# A minibinder against a putative leucine-rich repeat domain from fabids

The binder covered a largely hydrophobic surface near the N-terminus of the target, a putative leucine-rich repeat protein from fabids, along with a neighbouring stretch rich in aromatic and charged residues. The starting design was a 74-residue helical minibinder.

Target sequence: MVASEFQIASILVALPKLRVLSLRCSNVLQEHLIAILDSLHDLEILNISHCLLMETLPPLPDRPPRRRVLTQIDPLILDKASRLKKFITCMRFFSCIMCQRARKDKGYMRWYRNEPGLWKEDEVNSLAP

Starting binder sequence: NNNGGPTEASLRVKEMALRVFRSNGVPPKRVDQKYLRRMRRAVRDWEQGKISTDELVDRIAAQLKRVFEDAARQ

Co-folded model of the target and the binder:
């Protein structure tokens, strides 16, 4: 396994008592998001605003796995998320500065490390839209 | 020996951990650094092929749980 294929969201399915989860401005595989929604039964609030939501493409022989950035949230995910008290989303790459910033950072989120004076509170608030 | 600095995977795990803690009422400044160091070491072992992805997930999850346990005692 190489670091570029490691998805942070895969760890979260091991924490079944989480009630609040923000993946804001991060790199998320669709299959891991589905696993989160299926596994975290106590989850009440989920923020996926400004994420690079991706799917894994069918493998080709002798090539590493390929991924495609999604432009919309799959209706299956919307249905599974309907049980949540709050489901916060934004995927507007042409009109949202935060989506544009997250895309430029490739979902790494280094600029969200609570560096006071660089960012507005709403920009670093993990539950902000 | 950390002359090469943190790797991309190590930084992503740290950022995820701090965000999870903050979202659930544990500010980053209240997190004992030993848990972050243990997570960083687990990522290094995984990158070197010493442990599987499943083992990495288990080790990171264990440290996250302990941070929440410590926070509950405060």
């Amino acid at each position: 396994m190489v670091a570029s294929e490691f998805q942070i969201a895969s760890i979260l399915v091991a924490l079944p008592k989480l009630r609040v989860l923000s993946l804001r401005c991060s790199n998320v595989l669709q299959e891991h998001l589905i696993a989160i929604l299926d596994s975290l039964h106590d989850l009440e609030i989920l923020n996926i605003s400004h994420c690079l939501l991706m799917e894994t493409l069918p493998p080709l022989p002798d090539r590493p796995p390929r991924r495609r950035v999604l432009t919309q949230i799959d209706p299956l995910i919307l249905d599974k998320a309907s049980r949540l008290k709050k489901f916060i989303t934004c995927m507007r790459f042409f009109s949202c500065i935060m989506c544009q910033r997250a895309r430029k950072d490739k979902g790494y989120m280094r600029w969200y490390r609570n560096e006071p004076g660089l960012w507005k509170e709403d920009e670093v608030n993990s539950l902000a839209p | 020996n950390n002359n090469g600095g943190p790797t991309e995977a190590s930084l992503r795990v740290k950022e995820m951990a701090l965000r999870v803690f903050r979202s659930n009422g544990v500010p980053p400044k209240r997190v004992d650094q030993k848990y972050l160091r243990r997570m960083r070491r687990a990522v290094r072992d995984w990158e070197q092929g010493k442990i599987s992805t499943d083992e990495l997930v288990d080790r990171i999850a264990a440290q996250l749980k302990r941070v929440f346990e410590d926070a509950a005692r405060q």

All structures and outcomes came from computational prediction, and real binding may differ. Each mutant was built on, and compared with, the best design up to that point, called the working design.

## The contact faces of helices 1 and 3

The first mutant combined E15->Y in helix 1 with T53->Y, I60->V and K65->R in helix 3. E15 had grazed target Y108, M109 and R113, and T53 had no lasting contact. I60 lay against target I11, while K65 touched target L15 and hydrogen-bonded to the target's A14 backbone. Once these mutations were introduced, the binder was predicted to bind more tightly, and all four were kept.

Y15 packed against target Y112, R113 and W119, and Y53 hydrogen-bonded to target S10. V60 and R65 retained their predecessors' contacts. The tyrosines plausibly helped by reaching more surface, although no mutation was tested alone.

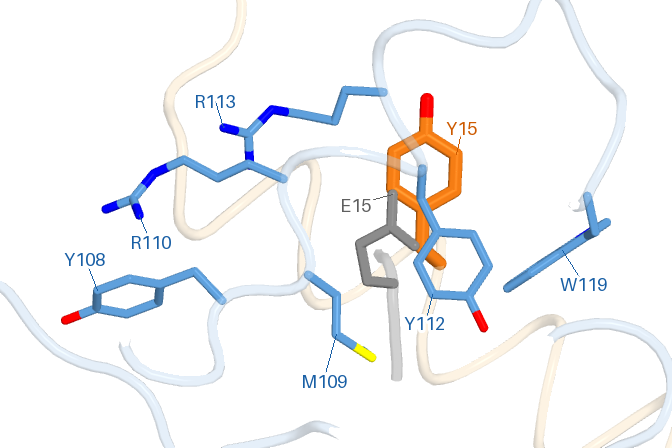
E15->Y, with the old side chain in gray, the new one in orange, and target residues including Y112, R113 and W119 in blue. Each close-up shows one of several predicted models, with close polar atoms joined by dashes; the text counts only contacts that most of the models share.

L18->K replaced a helix 1 leucine that rested on target W119. This mutant looked like a far worse binder than the working design in the prediction. It could not be placed reliably on the target, perhaps because a charged amine was costly where leucine had covered an aromatic ring.

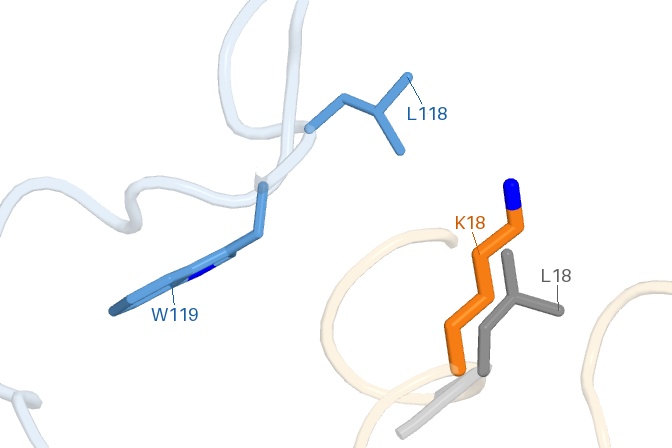
L18->K beside target L118 and W119.

L64->I changed a helix 3 residue lying against target L15. The mutant's predicted affinity increased, and it became the working design. I64 touched the same leucine, so the contacts did not explain the gain.

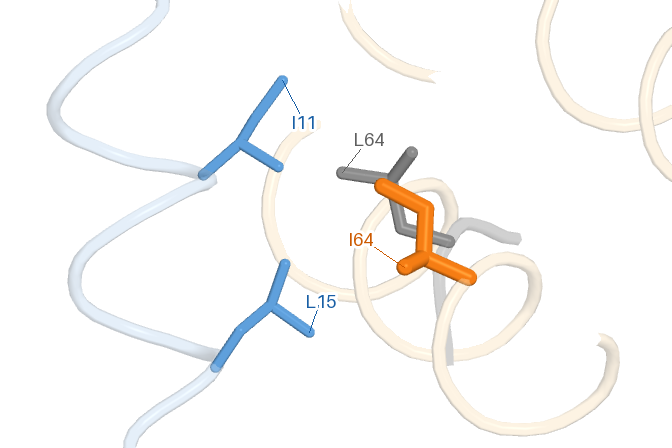
L64->I with target I11 and L15.

## Around the target's L18 and E121

V20->I and R22->I were made together in helix 1. V20 had packed against target L18, and R22 had no consistent partner. The predicted consequence was weakened binding.

I20 reached target L12 as well as L18, while I22 found no partner. Binder R19 and Y53 gained contacts with target L23 and Q7, respectively, but binder S23 lost its hydrogen bond to target S126. Crowding at position 20 or removal of the arginine could have been responsible.

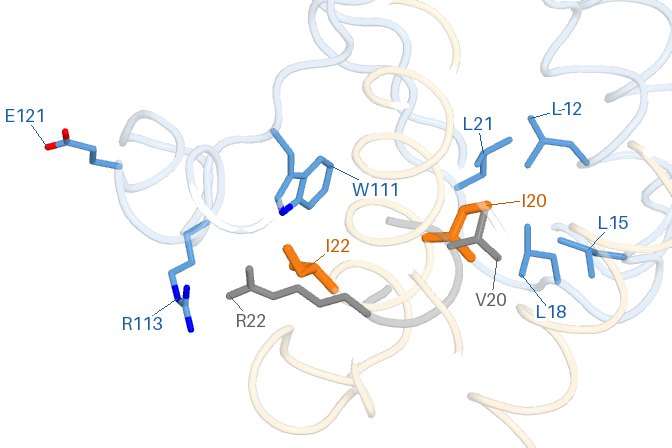
V20->I and R22->I among target residues including L12, L18 and E121.

F68->I replaced a helix 3 ring that also lay on target L18. With this mutation, the computed affinity fell. I68 scarcely reached the leucine, and binder R19 lost contact with target S22. The shorter side chain was probably unable to span the gap as phenylalanine had.

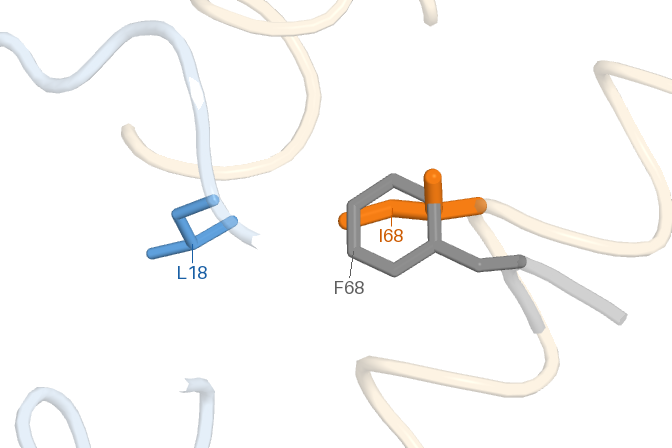
F68->I next to target L18.

R22->E reversed the charge of the binder's unpartnered arginine. Once it was introduced, the binder was predicted to be weaker. E22 made no stable contact either, and the hydrogen bond from binder S23 to target S126 was lost. Repulsion from nearby target acids such as E121 was a possible cause.

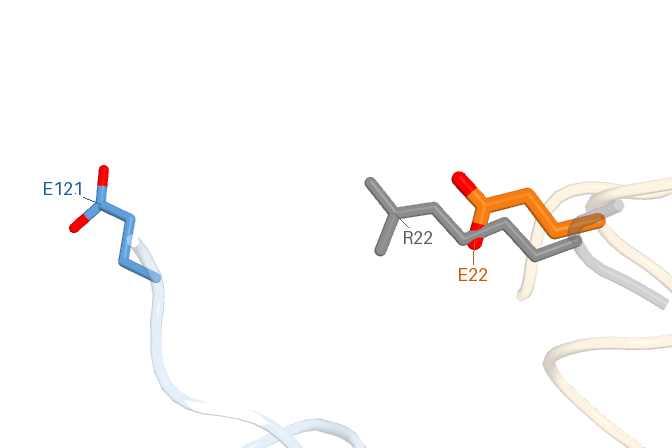
R22->E near target E121.

## The middle of helix 1

Y15->E and M16->R put charges at adjacent positions. In the working design, Y15 touched target R113, and M16 sat against target I8 and I11. The double mutant was predicted to be a much poorer binder, and no dependable bound arrangement emerged. Glutamate had been present at position 15 in the starting design, which cast suspicion on an arginine facing hydrophobic isoleucines, though the effects were not separated.

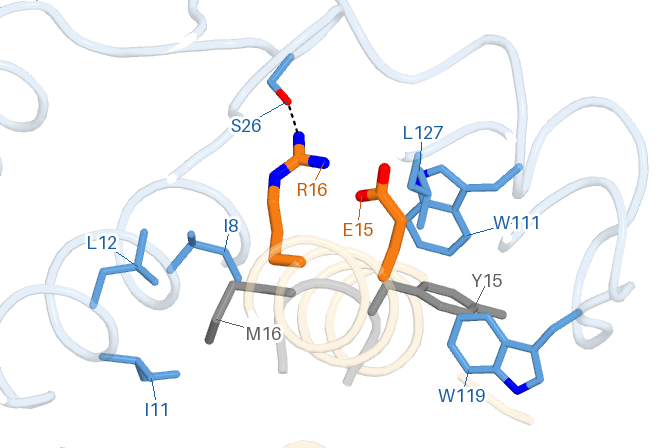
Y15->E and M16->R with target residues including I8, I11, W111 and W119.

M16->W placed a large ring where methionine had touched target I8 and I11. The mutant's modelled affinity decreased sharply. W16 contacted target I8 and L12 but no longer I11, and binder R19 gained a hydrogen bond to target Y112. The rigid indole probably could not follow a surface that flexible methionine had fitted.

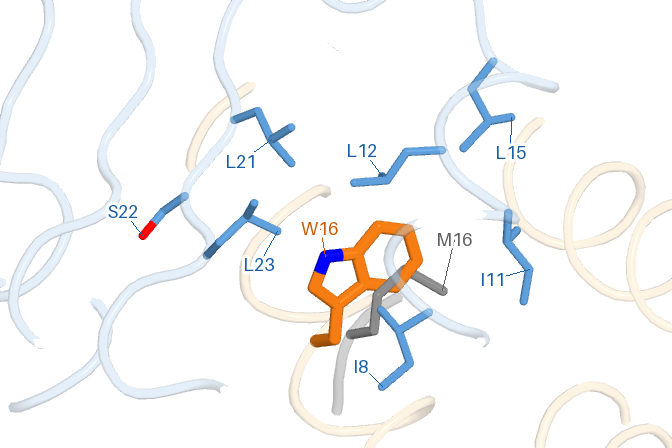
M16->W facing target I8, I11 and L12.

R22->L made the binder's position 22, still without a regular partner, hydrophobic. The expected consequence was roughly preserved binding, and the working design kept its arginine. L22 packed against target V124 and binder R19 reached target L127, while binder S23 again lost its bond to target S126. The new packing may have offset the loss of arginine; neither isoleucine nor glutamate had made such a contact.

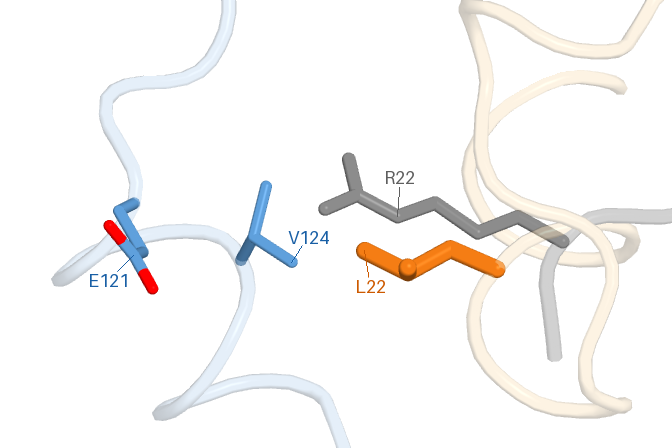
R22->L with target E121 and V124.

R19->M removed an arginine that lay against target S22, M109 and S126 and hydrogen-bonded to the target's R24 backbone. With methionine there, the predicted affinity fell. M19 touched target S22 and R24 but could not donate the hydrogen bond, a likely reason for the decline. Hydrogen bonds from binder S23 to target S126 and from binder Y53 to the target's Q7 backbone also disappeared.

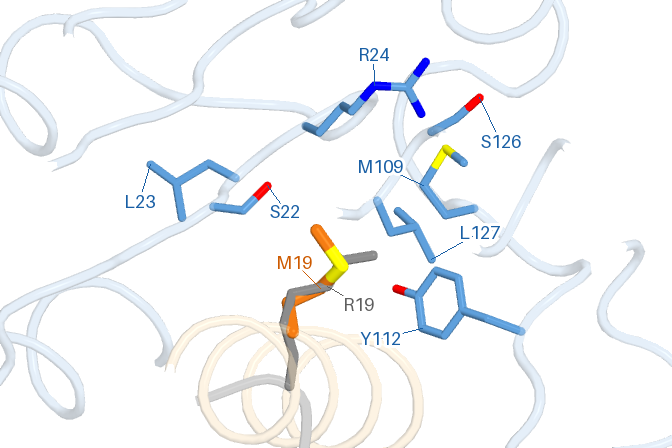
R19->M among target residues including S22, R24, M109 and S126.

## The target's F6, I8 and I11 and the start of helix 1

L56->A shortened a helix 3 residue that packed against target F6. Once alanine was introduced, the model indicated a tighter binder, and the mutation was carried forward.

A56 still touched target F6, now joined by binder V43 and V57, and binder V13 gained contact with target I11. Removing bulk apparently let the surfaces settle closer together. The bond from binder S23 to target S126 was lost here too, suggesting that it was dispensable.

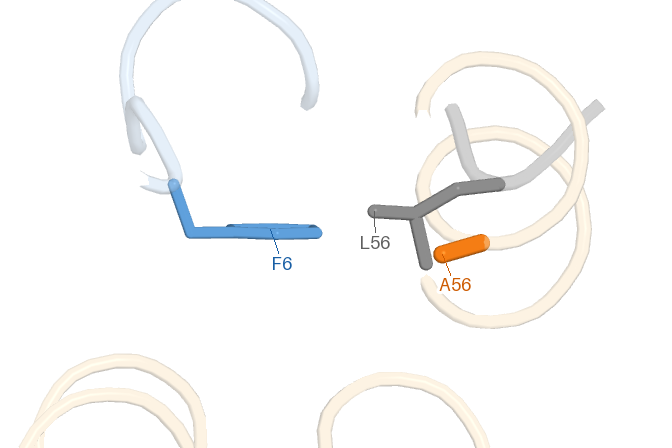
L56->A beside target F6.

E8->Q neutralized a helix 1 glutamate that formed a salt bridge with target R113. The mutant looked, computationally, like a worse binder than the working design.

Q8 only brushed target R113. Binder V13 and M16 gained contacts with target I8 and L23, respectively, but M16 left target I11, binder R19 left target M109, and binder R12 lost its hydrogen bond to the target's F6 backbone. The negative charge may have helped to position the helix.

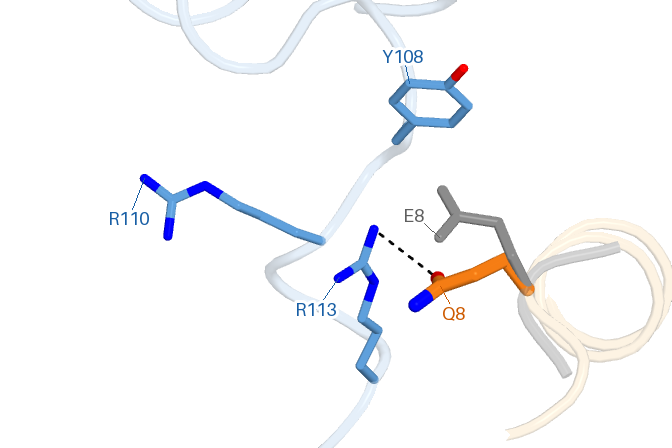
E8->Q with target Y108, R110 and R113.

M16->L put a branched side chain in place of the methionine on target I8 and I11. The mutant's expected affinity decreased. Like tryptophan, leucine touched target I8 and L12 and missed I11. Binder R12 and N24 also lost hydrogen bonds to the target backbone at F6 and R19, respectively. The site seemed to need methionine's slender shape as well as its hydrophobicity.

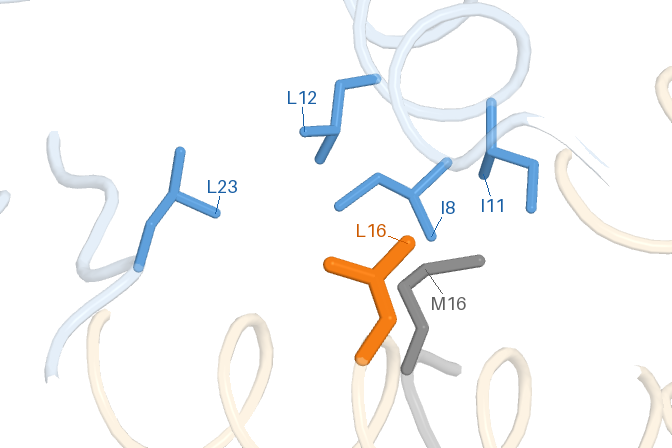
M16->L against target I8, I11 and L12.

V13->L enlarged a helix 1 residue nestled against target F6 and I11. The predicted consequence was greatly weakened binding. L13 made only glancing contact with target I8 and I11. Binder R12 lost its bond to the target's F6 backbone, and binder Y15 and M16 came away from target R113 and I11, respectively. The extra carbon probably propped the helix away from the surface.

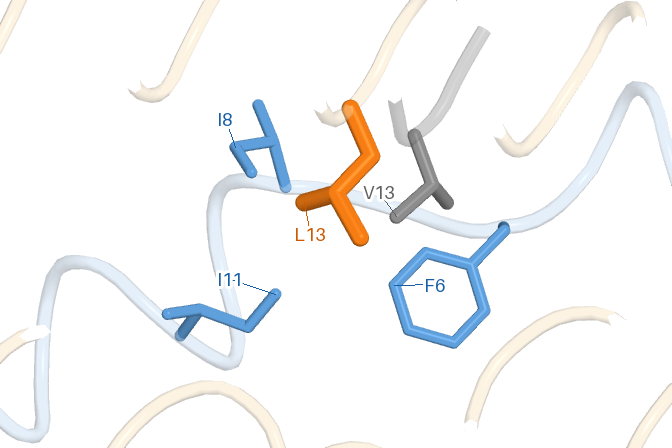
V13->L with target F6, I8 and I11.

## Along helix 1 and its neighbouring segments

R12->M in helix 1 was paired with V43->T in helix 2. R12 had formed a salt bridge with target E5 and a hydrogen bond to the target's F6 backbone, while V43 had rested on that phenylalanine. With both mutations, the computed affinity rose, and both were kept.

M12 packed against target I8, Y108 and W111, whereas T43 hardly touched target F6. Binder E8 lost its salt bridge to target R113, and binder R19 left target M109. Methionine's hydrophobic packing plausibly outweighed these losses, but its contribution was not isolated.

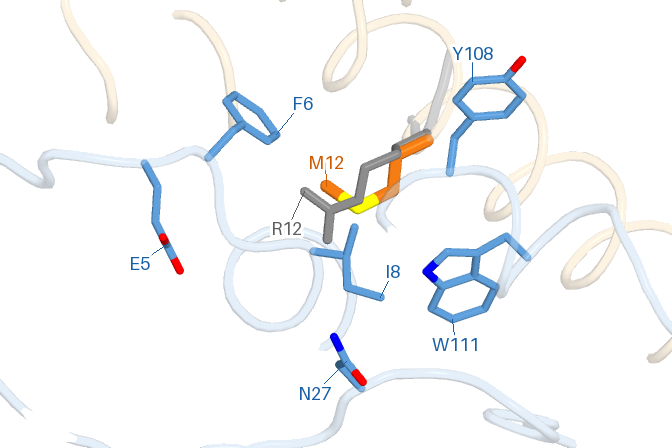
R12->M among target residues including E5, I8, Y108 and W111.

Another mutant combined L11->I and V20->I in helix 1, P27->A in a loop, and R65->Q in helix 3. L11 had lain on target Y108 and V20 on target L18. P27 had no persistent contact, and R65 hydrogen-bonded to the target's A14 backbone. Once these were introduced, the binder was predicted to be much weaker.

Binder I11 and A27 had no steady partners, and I20 again touched target L12 and L18. Q65 packed against target L15 without the backbone bond, while binder R19 gained a hydrogen bond to target S26. The lost contacts at positions 11 and 65 were plausible causes. V20->I had now appeared in two poorer mutants, but never alone.

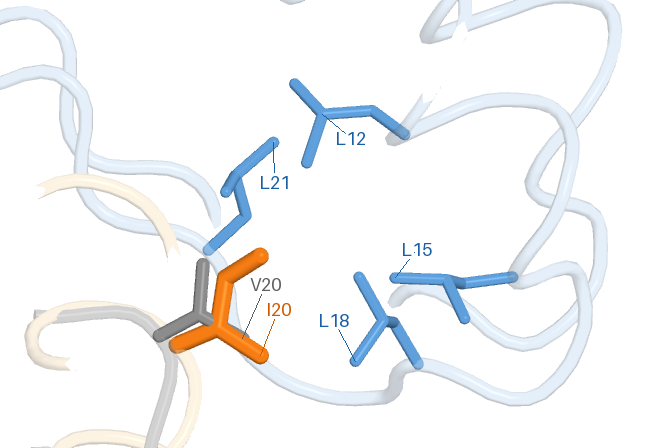
V20->I with target L12, L15, L18 and L21.

## What the target favored

The best design overall was the mutant that added R12->M and V43->T, retaining E15->Y, T53->Y, I60->V, K65->R, L64->I and L56->A. It was predicted to bind far better than the starting design, and its interface was modelled with confidence.

Final binder sequence: NNNGGPTEASLMVKYMALRVFRSNGVPPKRVDQKYLRRMRRATRDWEQGKISYDEAVDRVAAQIRRVFEDAARQ

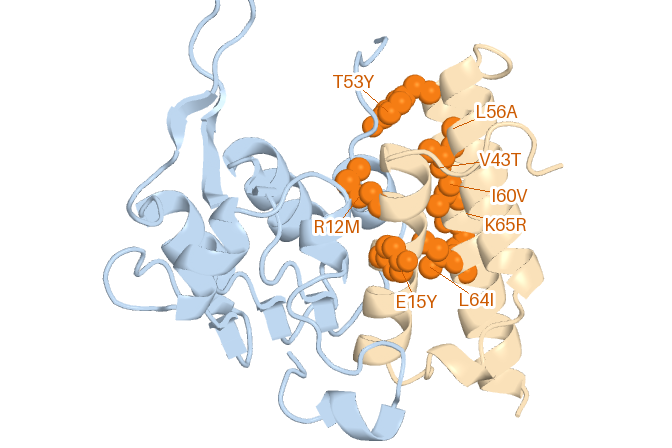
The final complex, with the target in pale blue, the binder in pale orange, and side chains that differ from the start as orange spheres.

The predictions favored closely fitted hydrophobic side chains over the target's N-terminal surface. Binder V13 and A56 suited the tight space around target F6, flexible M16 fitted target I8 and I11, I64 covered target L15, and F68 reached target L18. Binder L11, M12, Y15 and L18 together covered target Y108, W111, Y112 and W119, although only L18 was tested alone.

Polar groups were favored where they had partners. In the final model, binder R19 hydrogen-bonded to the target backbone and, like binder R22, formed a salt bridge with target E115. Binder E8 and R65 also bonded to the target backbone, and binder Y53 to target S10.

The predictions argued against extra bulk at binder positions 13 and 56, branched or bulky replacements for M16, and a shorter side chain at 68. They also disfavored lysine at 18, an acid at 22, and removing the charge at 8 or 19.